# Mutations in a minibinder against D-aminoacyl-tRNA deacylase

The starting design is a 63-residue minibinder that lays its second and third helices against D-aminoacyl-tRNA deacylase from Pectobacterium carotovorum subsp. carotovorum. All structures and binding outcomes here are computed predictions, and none comes from an assay.

Target sequence: MIALIQRVSSASVTVEGKVIGEIDKGLLILLGVEQGDDEQKATRLCERVLGYRIFGDDDGKMNLNVRQAGGNVLVVSQFTLVADTQRGMRPGFSRGAHPSEADRLYQYFVGQCREQGVHTETGQFAADMKVALVNDGPVTFWLQT

Starting design: QEEFRMTFDAKALRAEVRKSRSASLLILMLIELENELKTADENDRESVEEVMAEVIRRLKRLQ

A model of the two together, with the target as the first chain:
Amino acid sequence: MIALIQRVSSASVTVEGKVIGEIDKGLLILLGVEQGDDEQKATRLCERVLGYRIFGDDDGKMNLNVRQAGGNVLVVSQFTLVADTQRGMRPGFSRGAHPSEADRLYQYFVGQCREQGVHTETGQFAADMKVALVNDGPVTFWLQT
Amino acid sequence: QEEFRMTFDAKALRAEVRKSRSASLLILMLIELENELKTADENDRESVEEVMAEVIRRLKRLQ
């Protein structure tokens, strides 16, 4: 399971002209669900994302995780994260889970973020999502389980 | 439906990907490319996927 995370001052998701999810300070999380993923992998990835120390403390050192910084998370599904990026192949999303399983584990991941006490907003699975963000520095990480 | 997504110039997008040093812009491009992929015809699909693969490769290299 893949999480591409971006630290933001704000982020939102718009579907069909309506804002459906919105956060202030926190993380934009793009989630890719792979074939063979399960709840244990989703829980572990959630722990890694929410525990990742990428927020500044009182001394400006990146010693805080999103929970300690009082940040929120916006979780959007992105099946294209599972792409085989090798040149010369037909686009290889074969490592991606079936849509129904991807949706189920996406919802499970979101539930795990909420169980950890983090305010969690979402996109809409498989929708045409328009995402806006205010970048909070060059803090982008690829996390995978 | 958004007609511009299907007719989006792949060369212009690749040039934009190559110029960008911003991971947040690359993330926004990746999201729009996934939207384009959902409505692309078979002829355009490969071009969209090639640009998307380049975006993903660059995101993996930016820290």

On binder helix 2, Ile27, Leu28 and Ile31 cover a largely hydrophobic strand surface that includes target Leu4, Leu30, Val131 and Leu133. Binder Glu34 hydrogen-bonds to target Phe79 and Thr80, while binder Asn35 and Lys38 engage the target's 126–129 loop. Helix 3 rests against target Thr80, Thr85, Pro91, Phe93 and Trp142.

Round 1. Here L37Y is examined. Predicted binding is essentially unaffected, and the starting design remains the parent. Binder Leu37 lies against target Phe79, and tyrosine keeps that contact while also reaching target Phe93. The additional aromatic contact brings no evident benefit.

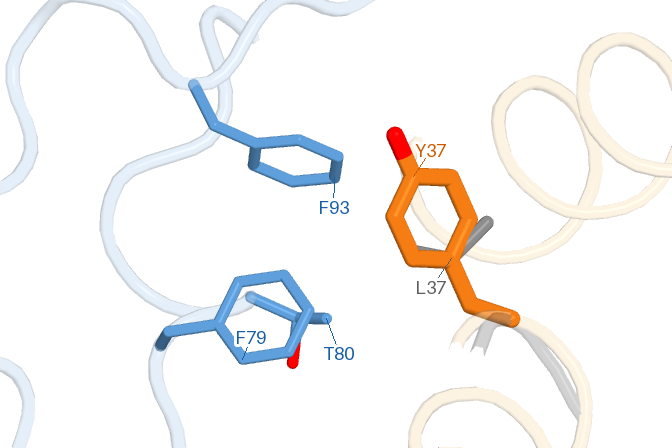
L37Y beside target Phe79, Thr80 and Phe93, with the old side chain gray, the new one orange and target residues blue. Here and below, any dashes link polar atoms that lie close in one sampled model; some don't hold up in repeat predictions, and the text doesn't count them.

Round 2. When introduced together, L28Y and L37I severely impair predicted binding and are dropped. Binder Tyr28 retains leucine's contacts with target Val131 and Leu133, adding Ala132 and a hydrogen bond to the Leu133 backbone. Binder Ile37 still touches target Phe79. However, binder Ser24 loses target Asn135, and binder Ile27 loses target Leu4. The bulky tyrosine may displace this end of helix 2, although neither mutation is tested alone.

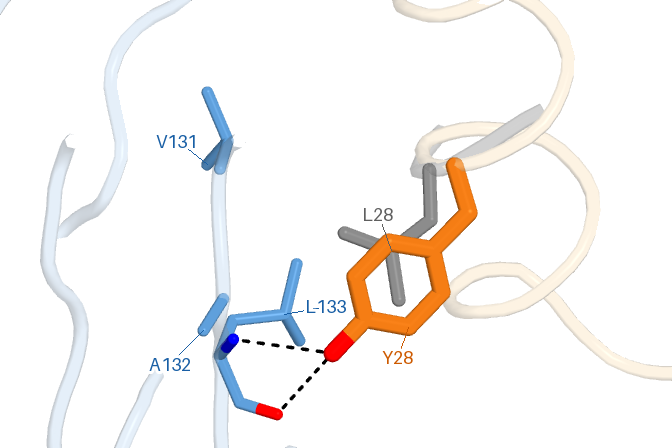
L28Y beside target Val131, Ala132 and Leu133.

Round 3. In terms of predicted binding, K38F and M52F make the binder far inferior to the parent. Phe38 touches target Ala126 but cannot form lysine's hydrogen bonds to the backbone of target Ala126 and Ala127. Binder Phe52 meets target Thr80 and Phe93, as methionine does. The lost bonds, crowding by a rigid ring at position 52, or both could be responsible.

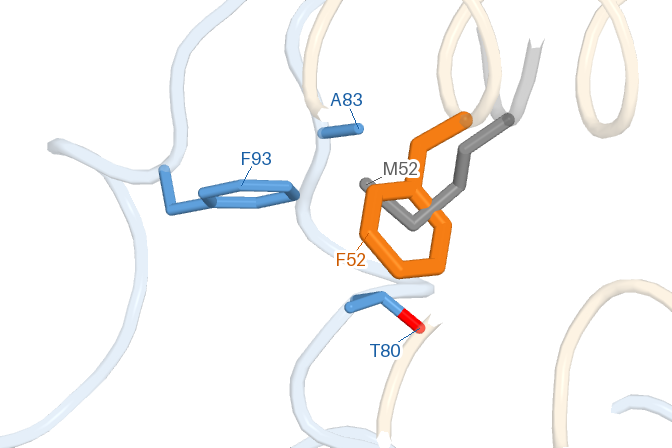
M52F with target Thr80, Ala83 and Phe93.

Round 4. I56M, when placed in the parent, shifts predicted binding unfavorably. Methionine keeps isoleucine's contacts with target Thr85 and Trp142 and adds Leu81, while binder Ser24 loses its hydrogen bond to target Asn135. The cost of ordering a more flexible side chain may outweigh its longer reach.

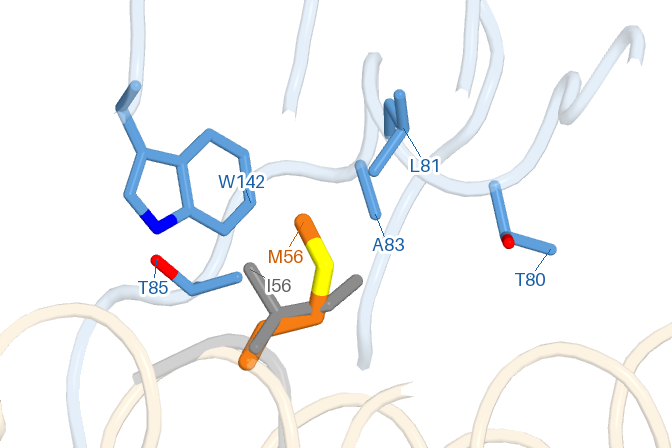
I56M among target Thr80, Leu81, Ala83, Thr85 and Trp142.

Round 5. Taken together, I31L, N35R and E49I are a large loss for computed binding. Binder Leu31 keeps the contacts with target Leu30 and Val131, and binder Ile49 those with target Pro91 and Phe93. Arg35 trades asparagine's hydrogen bond to the target Met129 backbone for a salt bridge with target Asp128, but also approaches the positive target Lys130. That repulsion and reduced packing by binder Ile27 and Leu28 may contribute, though the mutations' effects cannot be separated.

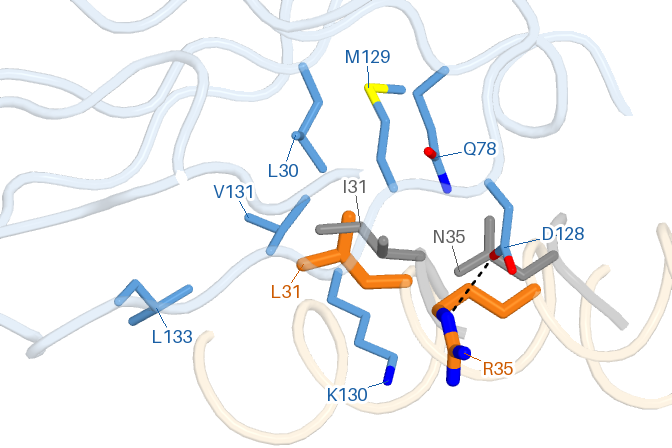
N35R and I31L amid target residues including Leu30, Asp128, Met129, Lys130 and Val131.

Round 6. Here R5G, S24A and E54A are examined. Predicted binding is diminished by them. Binder Ala24 still touches target Asn135 but lacks the hydroxyl that bonds to it. Binder positions 5 and 54 have no lasting target contact before or after. Elsewhere, binder Glu49 gains a salt bridge with target Arg90, while binder Arg18 and Arg57 approach the like-charged target Arg87. The contacts single out no cause.

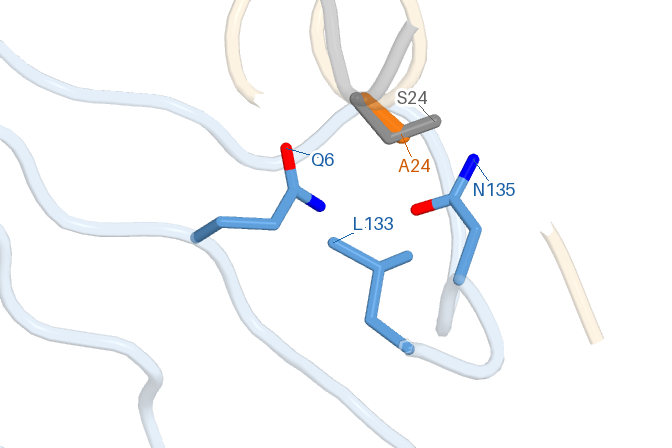
S24A near target Gln6, Leu133 and Asn135.

Round 7. When introduced into this binder, M52I improves predicted binding and is carried into a new parent. Isoleucine touches the same target residues as methionine, Thr80 and Phe93, and binder Ile56 now reaches target Leu81. A compact, branched side chain plausibly fits this site more snugly and lets helix 3 settle.

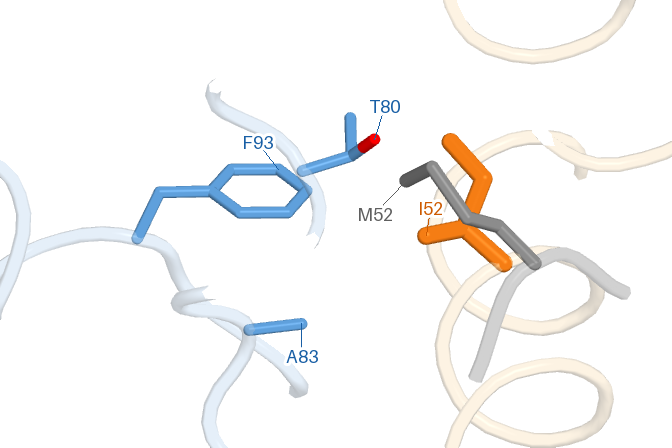
M52I with target Thr80, Ala83 and Phe93.

Round 8. In terms of modelled binding, L28S and E49T leave the binder on par with the parent and are not retained. Binder Ser28 gives up target Val131 and only grazes Leu133, while binder Thr49 preserves the contacts with target Pro91 and Phe93. Binder Ser24 also loses its hydrogen bond. Both mutated positions appear tolerant, unless opposing effects cancel.

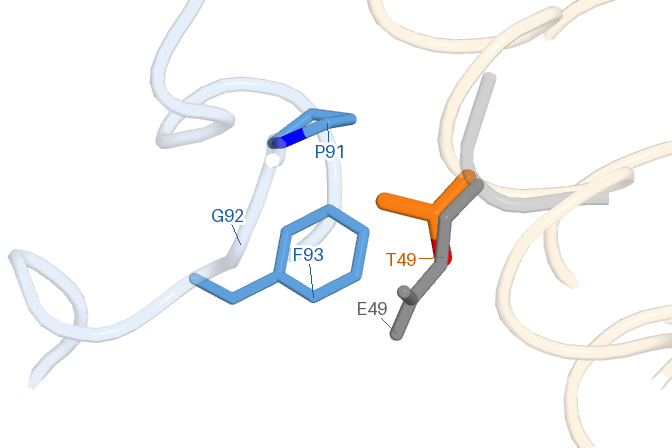
E49T beside target Pro91, Gly92 and Phe93.

Round 9. L30Y, K38I and K60R, when placed in the parent, shift predicted binding sharply for the worse. In the parent, binder Leu30 touches target Leu81, binder Lys38 bonds to the target backbone, and binder Lys60 lies against target Trp142. The variant cannot be reliably positioned, so its contacts offer no explanation, although an isoleucine side chain cannot make lysine's hydrogen bonds.

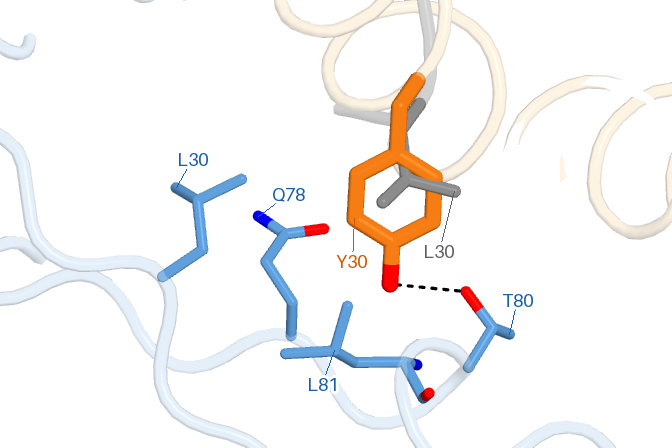
Binder mutation L30Y with target Leu30, Gln78, Thr80 and Leu81.

Round 10. On balance, Q1R and K38R are a slight gain for predicted binding, and both join the parent. Binder position 1 makes no steady contact in either form. Binder Arg38 keeps the hydrogen bonds to the backbone of target Ala126 and Ala127 and adds packing against Ala126. Its broad guanidinium group may suit the loop's carbonyls, but its contribution is not isolated.

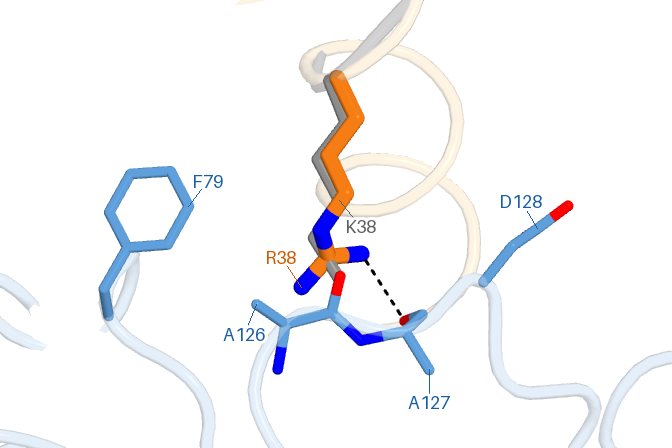
K38R near target Phe79, Ala126, Ala127 and Asp128.

Round 11. Here S22D, A23S and A53V are examined. Computed binding is slightly enhanced, and all three are carried forward. Binder position 22 stays clear of the target, and Ser23 touches target Thr140 as alanine does. Binder Val53 keeps target Pro91 and adds Thr85, while binder Gln63 gains a hydrogen bond to the target Thr140 backbone. Either addition could help.

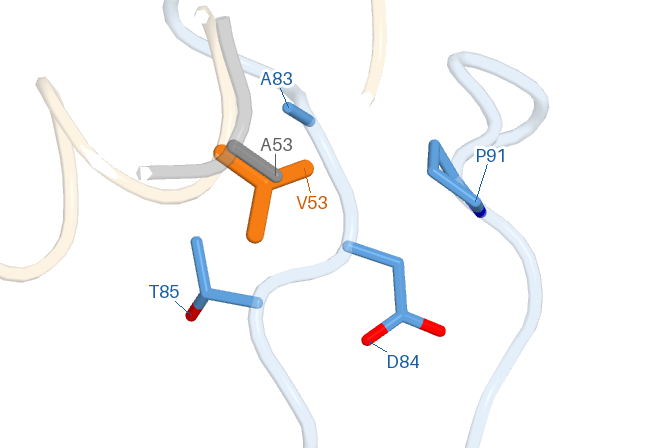
A53V with target Ala83, Asp84, Thr85 and Pro91.

Round 12. When introduced into this binder, D41P has no appreciable effect on predicted binding and is not kept. Neither residue at this loop position steadily engages the target. Binder Glu46 picks up target Gly88 and Met89, while binder Ile56 loses target Thr85.

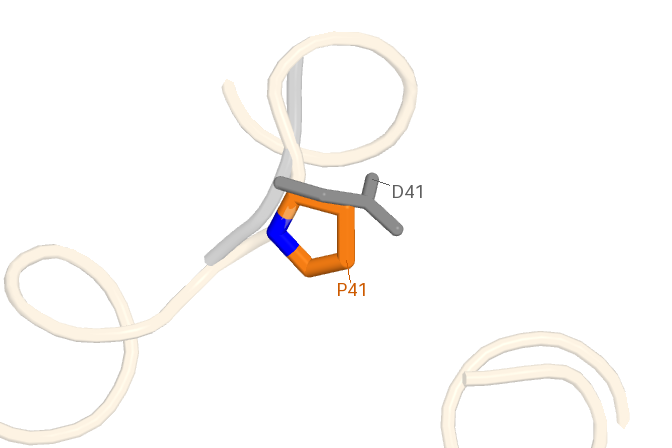
D41P, with no target residue near enough to be drawn.

Round 13. In terms of predicted binding, E2L and R61E leave the binder level with the parent, which stands. Binder position 2 packs against target Leu133 and shares a backbone-to-backbone hydrogen bond with it. Both interactions survive, consistent with a largely main-chain role. Binder position 61 goes from no steady contact to brushing target Arg87, without a salt bridge.

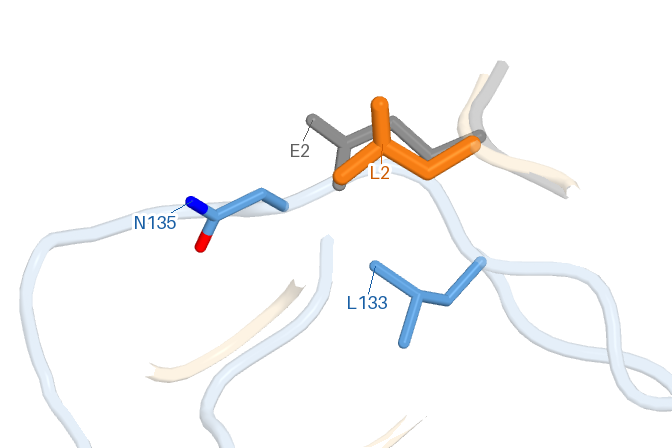
E2L beside target Leu133 and Asn135.

Round 14. I27M, when placed in the parent, leaves predicted binding about where it was and is not adopted. Methionine covers target Leu4, Gln6 and Leu30 as isoleucine does, suggesting that either hydrophobic chain serves. Binder Ser24 loses target Asn135 and binder Leu28 loses target Val131, with no apparent net cost.

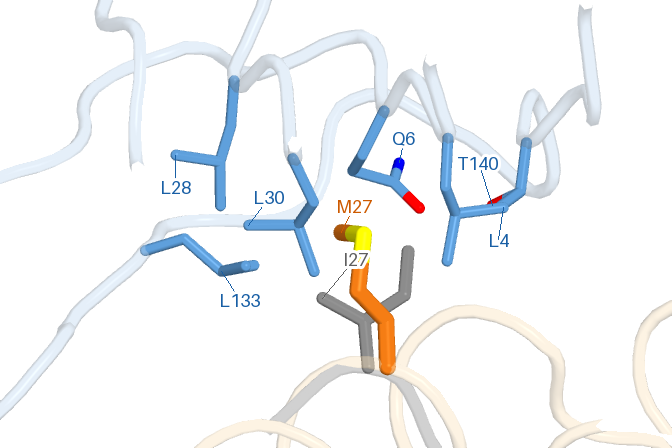
I27M among target Leu4, Gln6, Leu28, Leu30, Leu133 and Thr140.

Round 15. As modelled, E34M and Q63F are a large loss for binding. Binder Met34 still lies against target Gln78, Phe79 and Thr80, but lacks glutamate's hydrogen bonds to the Phe79 and Thr80 backbone and the Thr80 side chain. Binder Phe63 packs more widely, adding target Leu4 and Thr140, but forfeits glutamine's bonds to the backbone of target Thr140 and Trp142. Nonpolar contact apparently cannot replace hydrogen bonding at one or both sites.

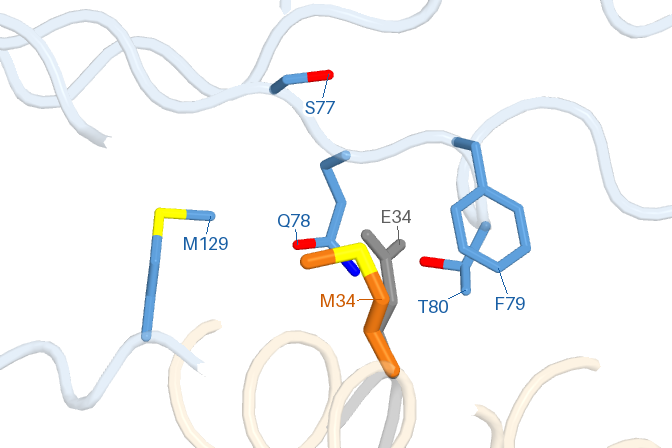
E34M with target Ser77, Gln78, Phe79, Thr80 and Met129.

The best design overall emerges from round 11 and carries Q1R, S22D, A23S, K38R, M52I and A53V. It is predicted to bind far better than the starting design, with a confidently modelled interface.

Final design: REEFRMTFDAKALRAEVRKSRDSSLLILMLIELENELRTADENDRESVEEVIVEVIRRLKRLQ

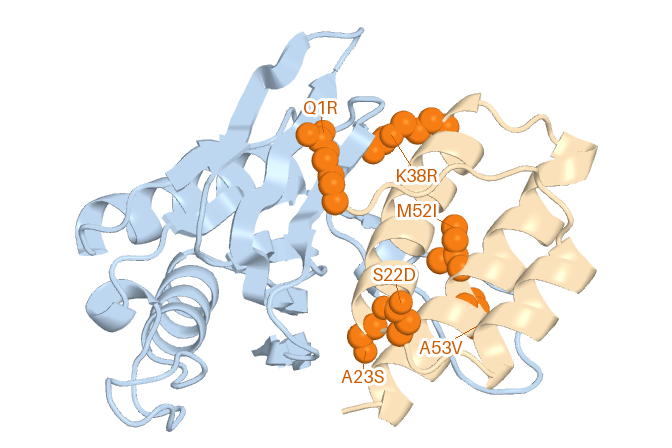
The final complex, with the target pale blue, the binder pale orange and side chains that differ from the start as orange spheres.

The predictions favor a binder that combines aliphatic packing with hydrogen bonds to the target's backbone. Binder Ile27 (or methionine) and Ile31 cover the target's strands. The clearest preferences are for isoleucine over methionine at binder position 52, against target Thr80 and Phe93, and at 56, against target Leu81, Thr85 and Trp142. Valine fits at neighboring position 53.

The favored polar residues, inferred from combined mutations, are binder Glu34 at target Phe79 and Thr80, binder Asn35 at target Met129, and arginine or lysine at binder position 38, facing target Ala126. Binder positions 2, 28, 37, 41, 49 and 61 tolerate some change. The predictions argue against nonpolar replacements for side chains that bond to the target backbone and, more tentatively, against aromatic rings at binder positions 28, 30 and 52 or a positive charge beside target Lys130.